# Editing a minibinder against a cyanobacterial VapC toxin

Target, a type II toxin-antitoxin system VapC family toxin from Cyanophyceae (possibly one domain of it): MSHKKAYIDSGVLITAFQGIQSASIKAYQILNDENRQFASSRFVQLEVLPKATFNKQQEEIEFYETFFLAVNYWATDLEKIIQNAHEIAGTYGLAAMDALHVAAALQIRPLA

Starting minibinder, 65 residues: MSREKKRFKAYLKALLKDDDLPENERDVIEKVLNGEPLSEEEIEVLEELYEEFFVFTGDPNFLFQ

The predicted pose of the binder on its target:
């Protein structure tokens, strides 16, 4: 059976951890989908882990680290991602972190 | 336009630059970007593309606004 690849950004993880609203239910369903393989990047780690560490949120840190251990595909060519994000942000008017996530997702899509 | 919708539209526009993009996906992306209505089958294609890049904020009508 072919598995769907999904680039999971910071917002999905943060929303799923909080567990408070209807958006949390959707985020949690995505993360528990057994037919899905997850992709991520070190930019997602940078967005979620340092803040949780500074705030001493050990349960939150463990949630994120558990997710990162389950990631099947890492967008690892960071120089290419940054280069492409520059073009994406300049062309489509995205903030820097948004452009980095788009570039990372595009890098993942052709990988199997 | 929400930040997440803007990111998704940028992803779709970047996909159109890929010569290897499957034709069914290309057709759906072009319709979405032109504001054209989608069939039920085309909506399913769009939902699959959205799921590749999860930026959803919990609004079930986000993709069709």
């Amino acid at each position: 059976m072919s598995h769907k690849k999904a680039y999971i950004d910071s917002g999905v993880l943060i929303t799923a951890f909080q567990g408070i609203q209807s958006a949390s239910i959707k985020a949690y369903q995505i993360l528990n989908d057994e037919n899905r393989q997850f992709a991520s990047s070190r930019f997602v780690q940078l967005e979620v882990l340092p803040k949780a560490t500074f705030n001493k949120q050990q349960e939150e840190i463990e949630f994120y680290e558990t997710f990162f251990l389950a990631v099947n595909y890492w967008a690892t060519d960071l120089e290419k991602i940054i280069q492409n994000a520059h073009e994406i942000a300049g062309t489509y008017g995205l903030a820097a972190m948004d452009a980095l996530h788009v570039a990372a997702a595009l890098q993942i899509r052709p990988l199997a | 336009m929400s930040r997440e919708k803007k990111r998704f539209k940028a992803y779709l526009k970047a996909l159109l630059k890929d010569d290897d993009l499957p034709e069914n996906e290309r057709d759906v992306i072009e319709k979405v970007l032109n504001g054209e209505p989608l069939s039920e089958e085309e909506i399913e294609v769009l939902e699959e593309l959205y799921e590749e890049f999860f930026v959803f904020t919990g609004d079930p009508n986000f993709l069709f606004q």

The site on the target combined a largely hydrophobic helical surface (I88, Y92, V102, A105 and L106) with a strand running from K5 to I8 and a neighbouring patch around V12, K26, A27 and I30. Its charged residues included the acidic D9 and D98 and the basic K4, R36 and R109.

The binder started with its first helix against the target's helical surface, while the end of its third helix and the following loop lay along the strand. Each candidate was a single edit to the template, meaning the best design up to that point. All structures and effects on binding described here were computed, not measured in an experiment.

## 1. A10Q

After A10Q, the binder was predicted to bind more loosely. The alanine, in the binder's first helix, had rested against the target's Y92 and L94, and glutamine touched the same residues without adding a hydrogen bond. A longer, polar side chain may have been a poor fit for a spot that a methyl group already served. The starting design remained the template.

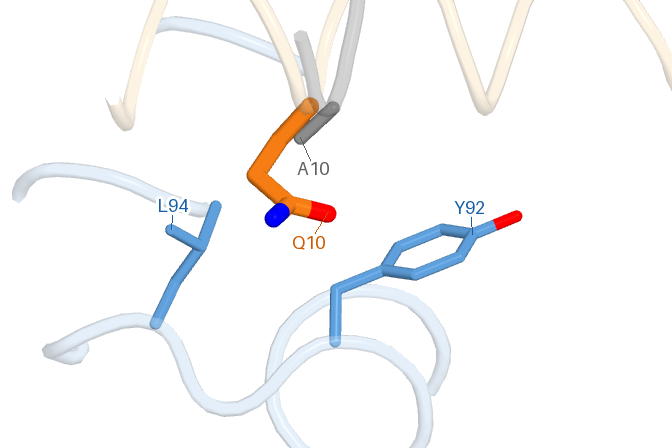
A10Q beside the target's Y92 and L94, with the old side chain in gray, the new one in orange and target residues in blue. Throughout, dashed lines are the polar contacts of just the one model drawn; the text follows the consensus of the predictions, so the two can differ.

## 2. R3K

The next edit was R3K, and the modelled hold on the target was neither tighter nor looser. Near the start of the first helix, arginine had lain against the target's D98 and formed a salt bridge with it. Lysine kept the positive charge but made no lasting contact, which suggested that this bridge contributed little. The template kept R3.

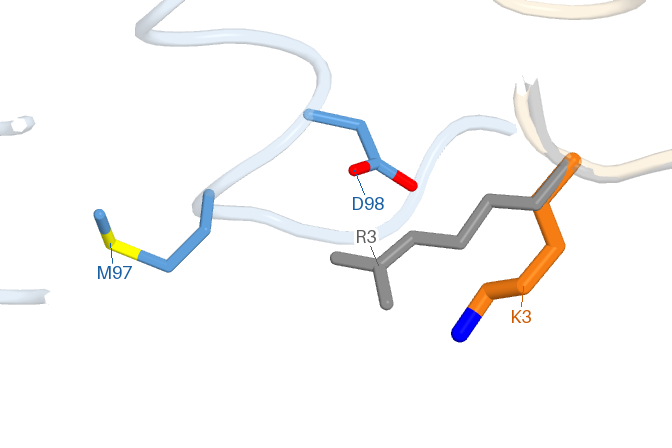
R3K with the target's M97 and D98.

## 3. A14E

Swapping in A14E gave a stronger binder in the prediction. From the first helix, alanine had reached only the target's L106. Glutamate also lay against I88 and Y92, and it made a hydrogen bond to Y92. Its methylene groups could plausibly cover hydrophobic surface while its carboxylate met the tyrosine hydroxyl.

Elsewhere, the binder's T57 picked up the target's V12, while the binder's A10 and F56 lost touch with L94 and K26, respectively. This candidate became the template.

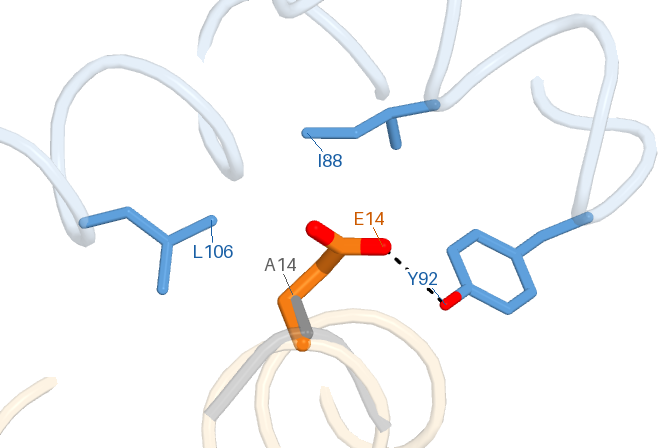
A14E with the target's I88, Y92 and L106.

## 4. V55K

When V55K was introduced, the computed result was looser binding. This loop valine had only grazed the target's D9 and V12, and lysine merely brushed D9 without forming a salt bridge.

The larger change was next door, where the binder's F54 lost its packing against the target's A6, I8 and R36. A new contact between the binder's E48 and the target's K4 apparently did not compensate. Valine may have helped set the shape of the loop, and it stayed in the template.

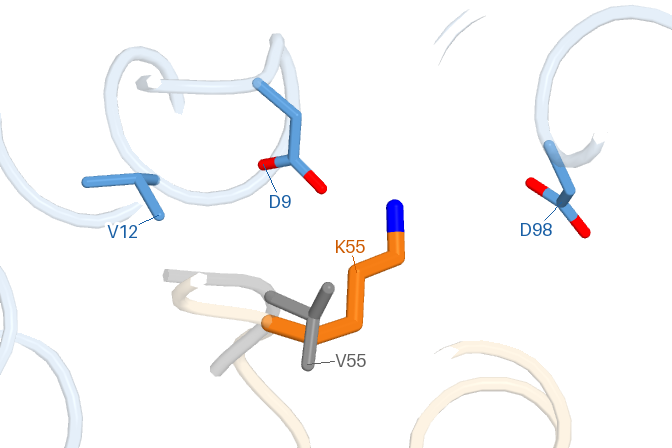
V55K with the target's D9, V12 and D98.

## 5. Y11K

After Y11K, the binder was expected to bind less tightly. The tyrosine, in the first helix, had covered the target's A105 and L106. Lysine gave up that packing and brought a positive charge close to the target's R109, and both changes probably hurt. In the loop, the binder's F56 gained the target's T15 while its T57 lost V12. The edit was dropped.

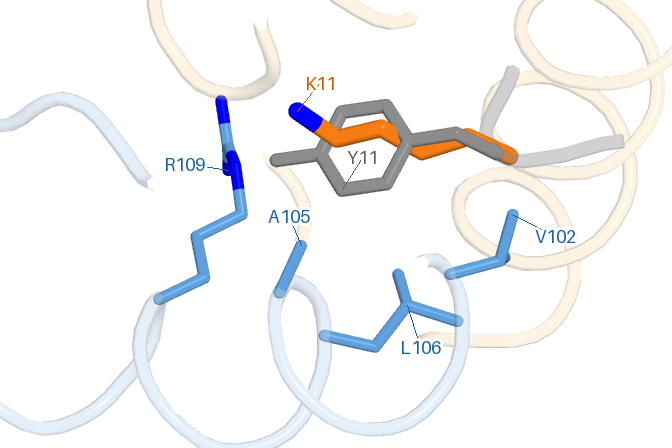
Y11K with the target's V102, A105, L106 and R109.

## 6. R7F

With R7F, the predicted grip on the target loosened. This first-helix arginine had formed salt bridges with the target's D9 and D98 and had leaned on D98 and V102. Phenylalanine lost the bridges and lay against D98, H101 and V102. The binder's A10 also regained the target's L94, while its T57 lost V12.

A rigid, nonpolar ring may have suited this partly polar spot badly, though this candidate could not separate the effect of adding the ring from that of removing arginine. The template was unchanged.

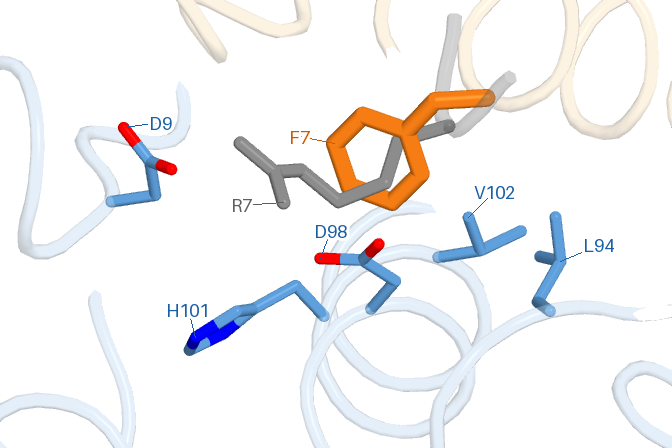
R7F with the target's D9, L94, D98, H101 and V102.

## 7. R7E

Putting in R7E made for a stronger binder, as modelled. Glutamate still touched the target's D98, but it gave up the V102 contact and replaced arginine's salt bridges with a negative charge near both D9 and D98. That would normally be unfavorable, and the contacts did not explain the gain.

The result did indicate that the bridges were dispensable, so their loss alone was an unlikely explanation for R7F. The template now carried A14E and R7E.

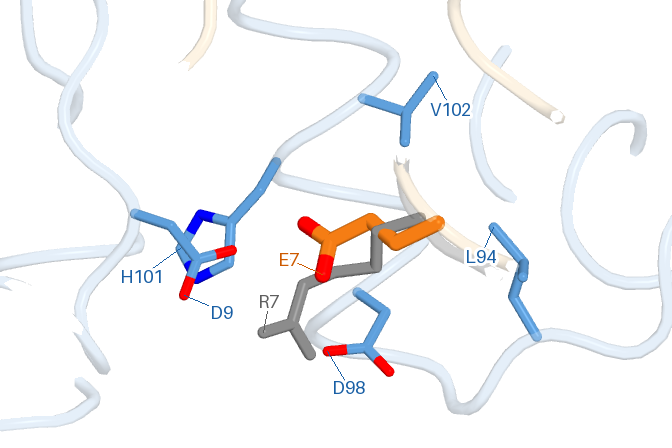
R7E with the target's D9, L94, D98, H101 and V102.

## 8. E25D

Introducing E25D left predicted binding about steady. From the binder's second helix, glutamate had formed a salt bridge with the target's R109. Aspartate, one methylene shorter, hardly reached that arginine. The bridge seemed to matter little, perhaps because such pairs compete with water at a protein's surface. E25 was retained.

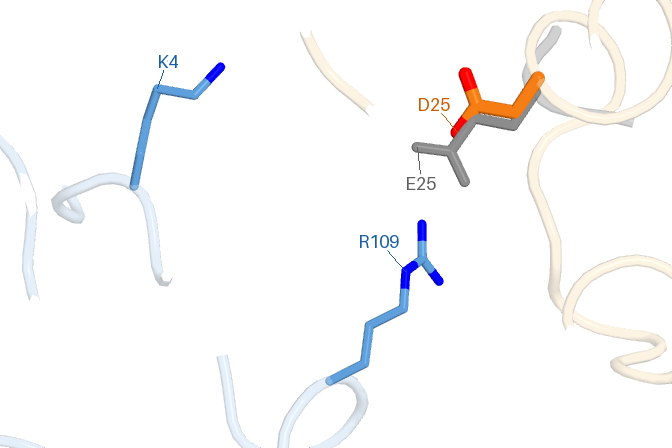
E25D with the target's K4 and R109.

## 9. E51D

After E51D, the binder was predicted to bind much as before. In the template, this third-helix glutamate had paired with the target's R36, and aspartate made the same salt bridge. Either length of acid apparently served, and with nothing gained the template kept E51.

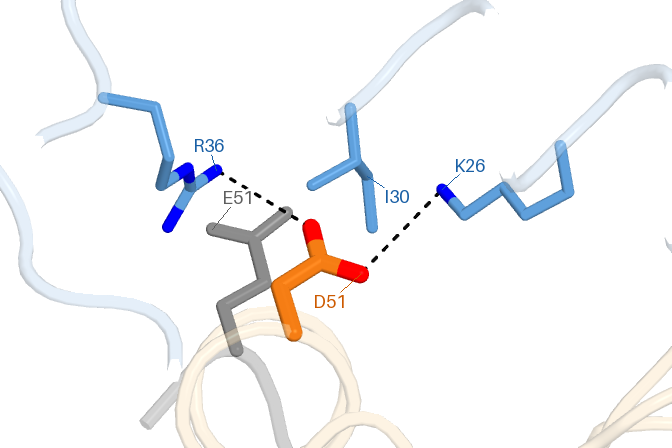
E51D with the target's K26, I30 and R36.

## 10. L49F

For L49F, the computed hold on the target was essentially unchanged. Leucine in the third helix had only skimmed the target's R109, and phenylalanine did the same. An aromatic ring can stack against arginine, but no substantial contact developed here. The binder's L15 also lost its contact with the target's L106, at no evident net cost. The edit was not carried forward.

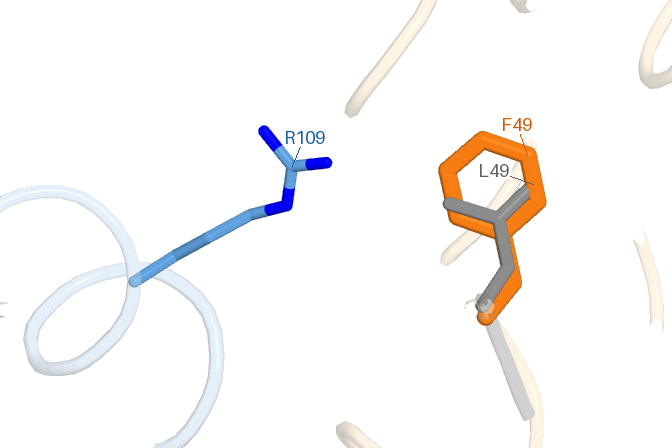
L49F with the target's R109.

## 11. Y11R

Swapping in Y11R produced what was expected to be a weaker binder. In the current template, tyrosine had covered the target's V102, A105 and L106. Arginine held on to L106 alone and placed its charge near the target's R109.

This echoed Y11K. Both edits traded hydrophobic coverage for likely repulsion, so the two effects could not be told apart. Y11 stayed.

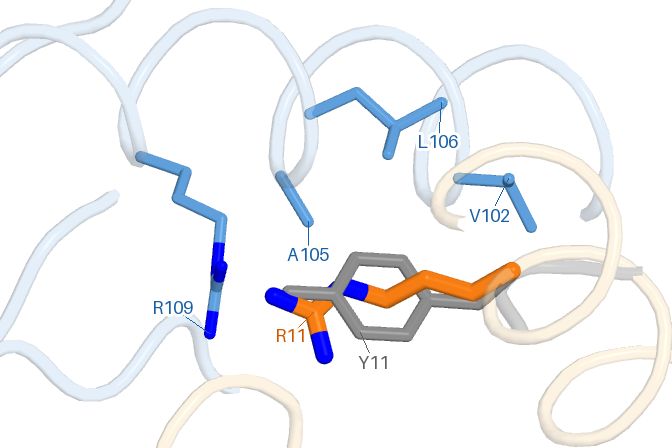
Y11R with the target's V102, A105, L106 and R109.

## 12. K13R

With K13R in place, modelled binding held roughly level. Lysine in the first helix had lain against the target's Y92, and arginine did likewise. Both offer a long aliphatic stem and a positive tip, which probably made them interchangeable beside the ring. The template kept lysine.

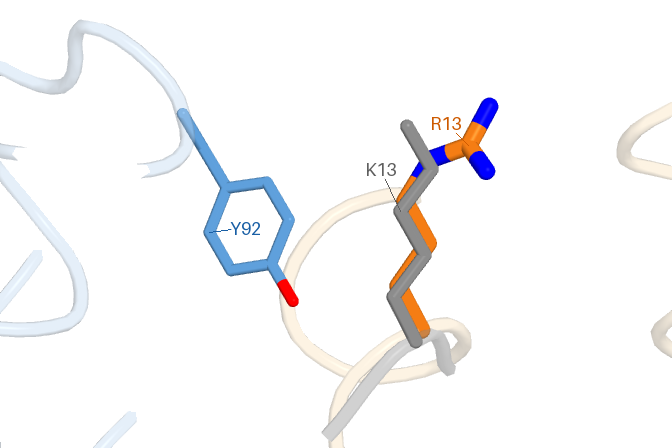
K13R with the target's Y92.

## 13. V55L

After V55L, the binder's predicted affinity fell. Valine had been in faint contact with the target's D9 and V12, whereas leucine only grazed D9. Such a small difference in contacts did not account for the result.

Since lysine had also done worse here, added charge could not be the common cause. One possibility was that a compact, beta-branched residue favored the extended backbone running beside the target's strand. The template again kept V55.

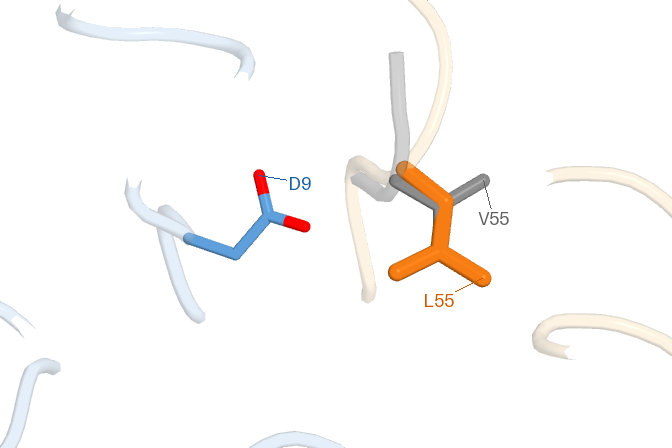
V55L with the target's D9.

## 14. E14Y

The edit E14Y left the predicted hold on the target far looser. Tyrosine still lay against the target's I88, Y92 and L106, but it made a hydrogen bond to E87 in place of glutamate's bond to Y92. The binder's K17 also gained a salt bridge with the target's E87.

On contacts alone, so large a drop was surprising. The bond to Y92 may have been especially valuable, which would also fit glutamate's advantage over alanine, or the ring may have been too bulky to seat well. E14 remained in the template.

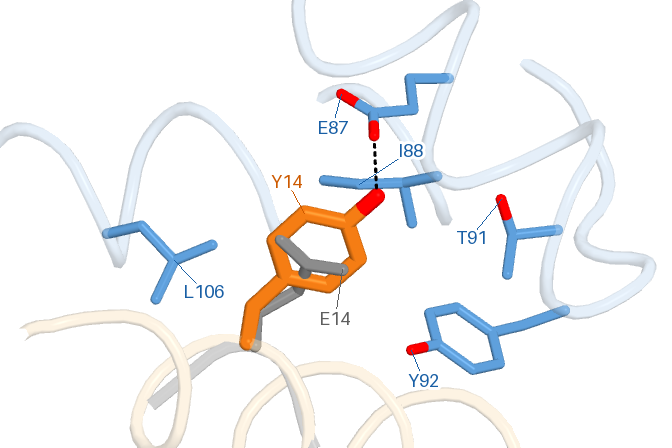
E14Y with the target's E87, I88, T91, Y92 and L106.

## 15. T57I

Swap in T57I, and the calculation gave a stronger binder. In the template, this loop threonine had made only glancing contact with the target's A23, K26 and I30. Isoleucine settled against V12, K26 and A27.

It kept threonine's beta branching but replaced the hydroxyl with a larger, nonpolar group, which probably suited a patch formed by valine, alanine and the stem of a lysine. This candidate became the template.

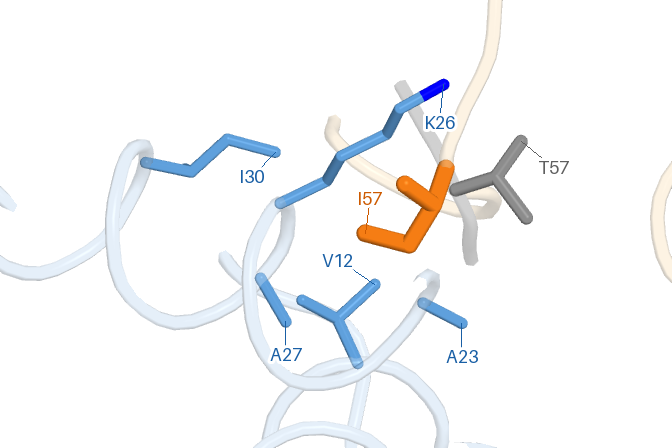
T57I with the target's V12, A23, K26, A27 and I30.

## 16. K13R

When K13R was introduced again, now alongside I57, predicted binding stayed about the same. Arginine once more took over lysine's contact with the target's Y92 and added nothing new. The template kept K13.

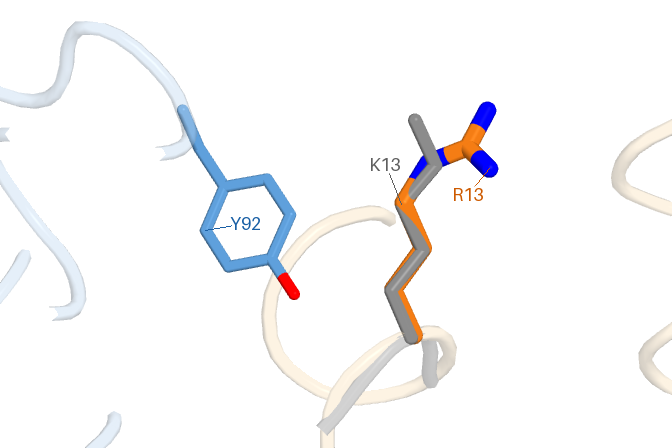
K13R with the target's Y92.

## What this target wants from a binder

The best design carried R7E, A14E and T57I. Its predicted binding was far better than that of the starting design, and its interface was modelled with confidence.

Final sequence: MSREKKEFKAYLKELLKDDDLPENERDVIEKVLNGEPLSEEEIEVLEELYEEFFVFIGDPNFLFQ

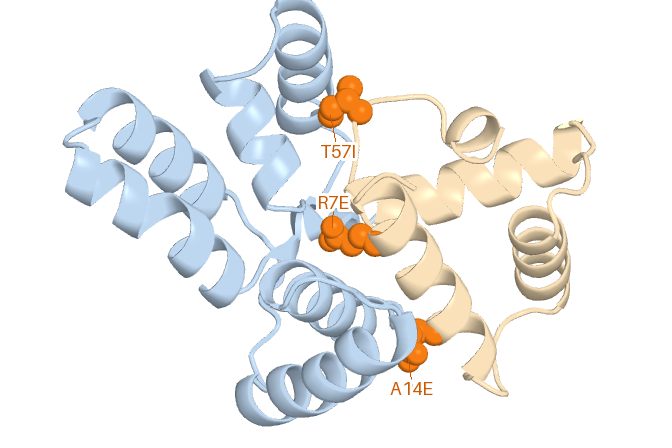
The final complex, with the target in pale blue, the binder in pale orange and the side chains that differ from the start as orange spheres.

Along the binder's first helix, the predictions favored a small alanine at position 10 against the target's Y92 and L94, and tyrosine at 11 over V102, A105 and L106. At 14 they favored glutamate, which combined packing with a hydrogen bond to the target's Y92. Glutamate was also preferred at 7, although that was unexplained and is no general argument for placing like charges together.

At the target's strand, the binder's E52 and F54 made backbone hydrogen bonds, and F53 and F54 supplied aromatic packing. These residues were never edited, so their importance was inferred from the structure alone. In the same loop, the predictions favored compact valine at 55 and hydrophobic isoleucine at 57, the latter against the target's V12, K26 and A27.

Binder positions 3, 13, 25, 49 and 51 tolerated the conservative edits tried, even where a salt bridge disappeared. The predictions argued against glutamine at 10, phenylalanine at 7, a positive side chain at 11 near the target's R109, longer side chains at 55 and, most strongly, tyrosine at 14.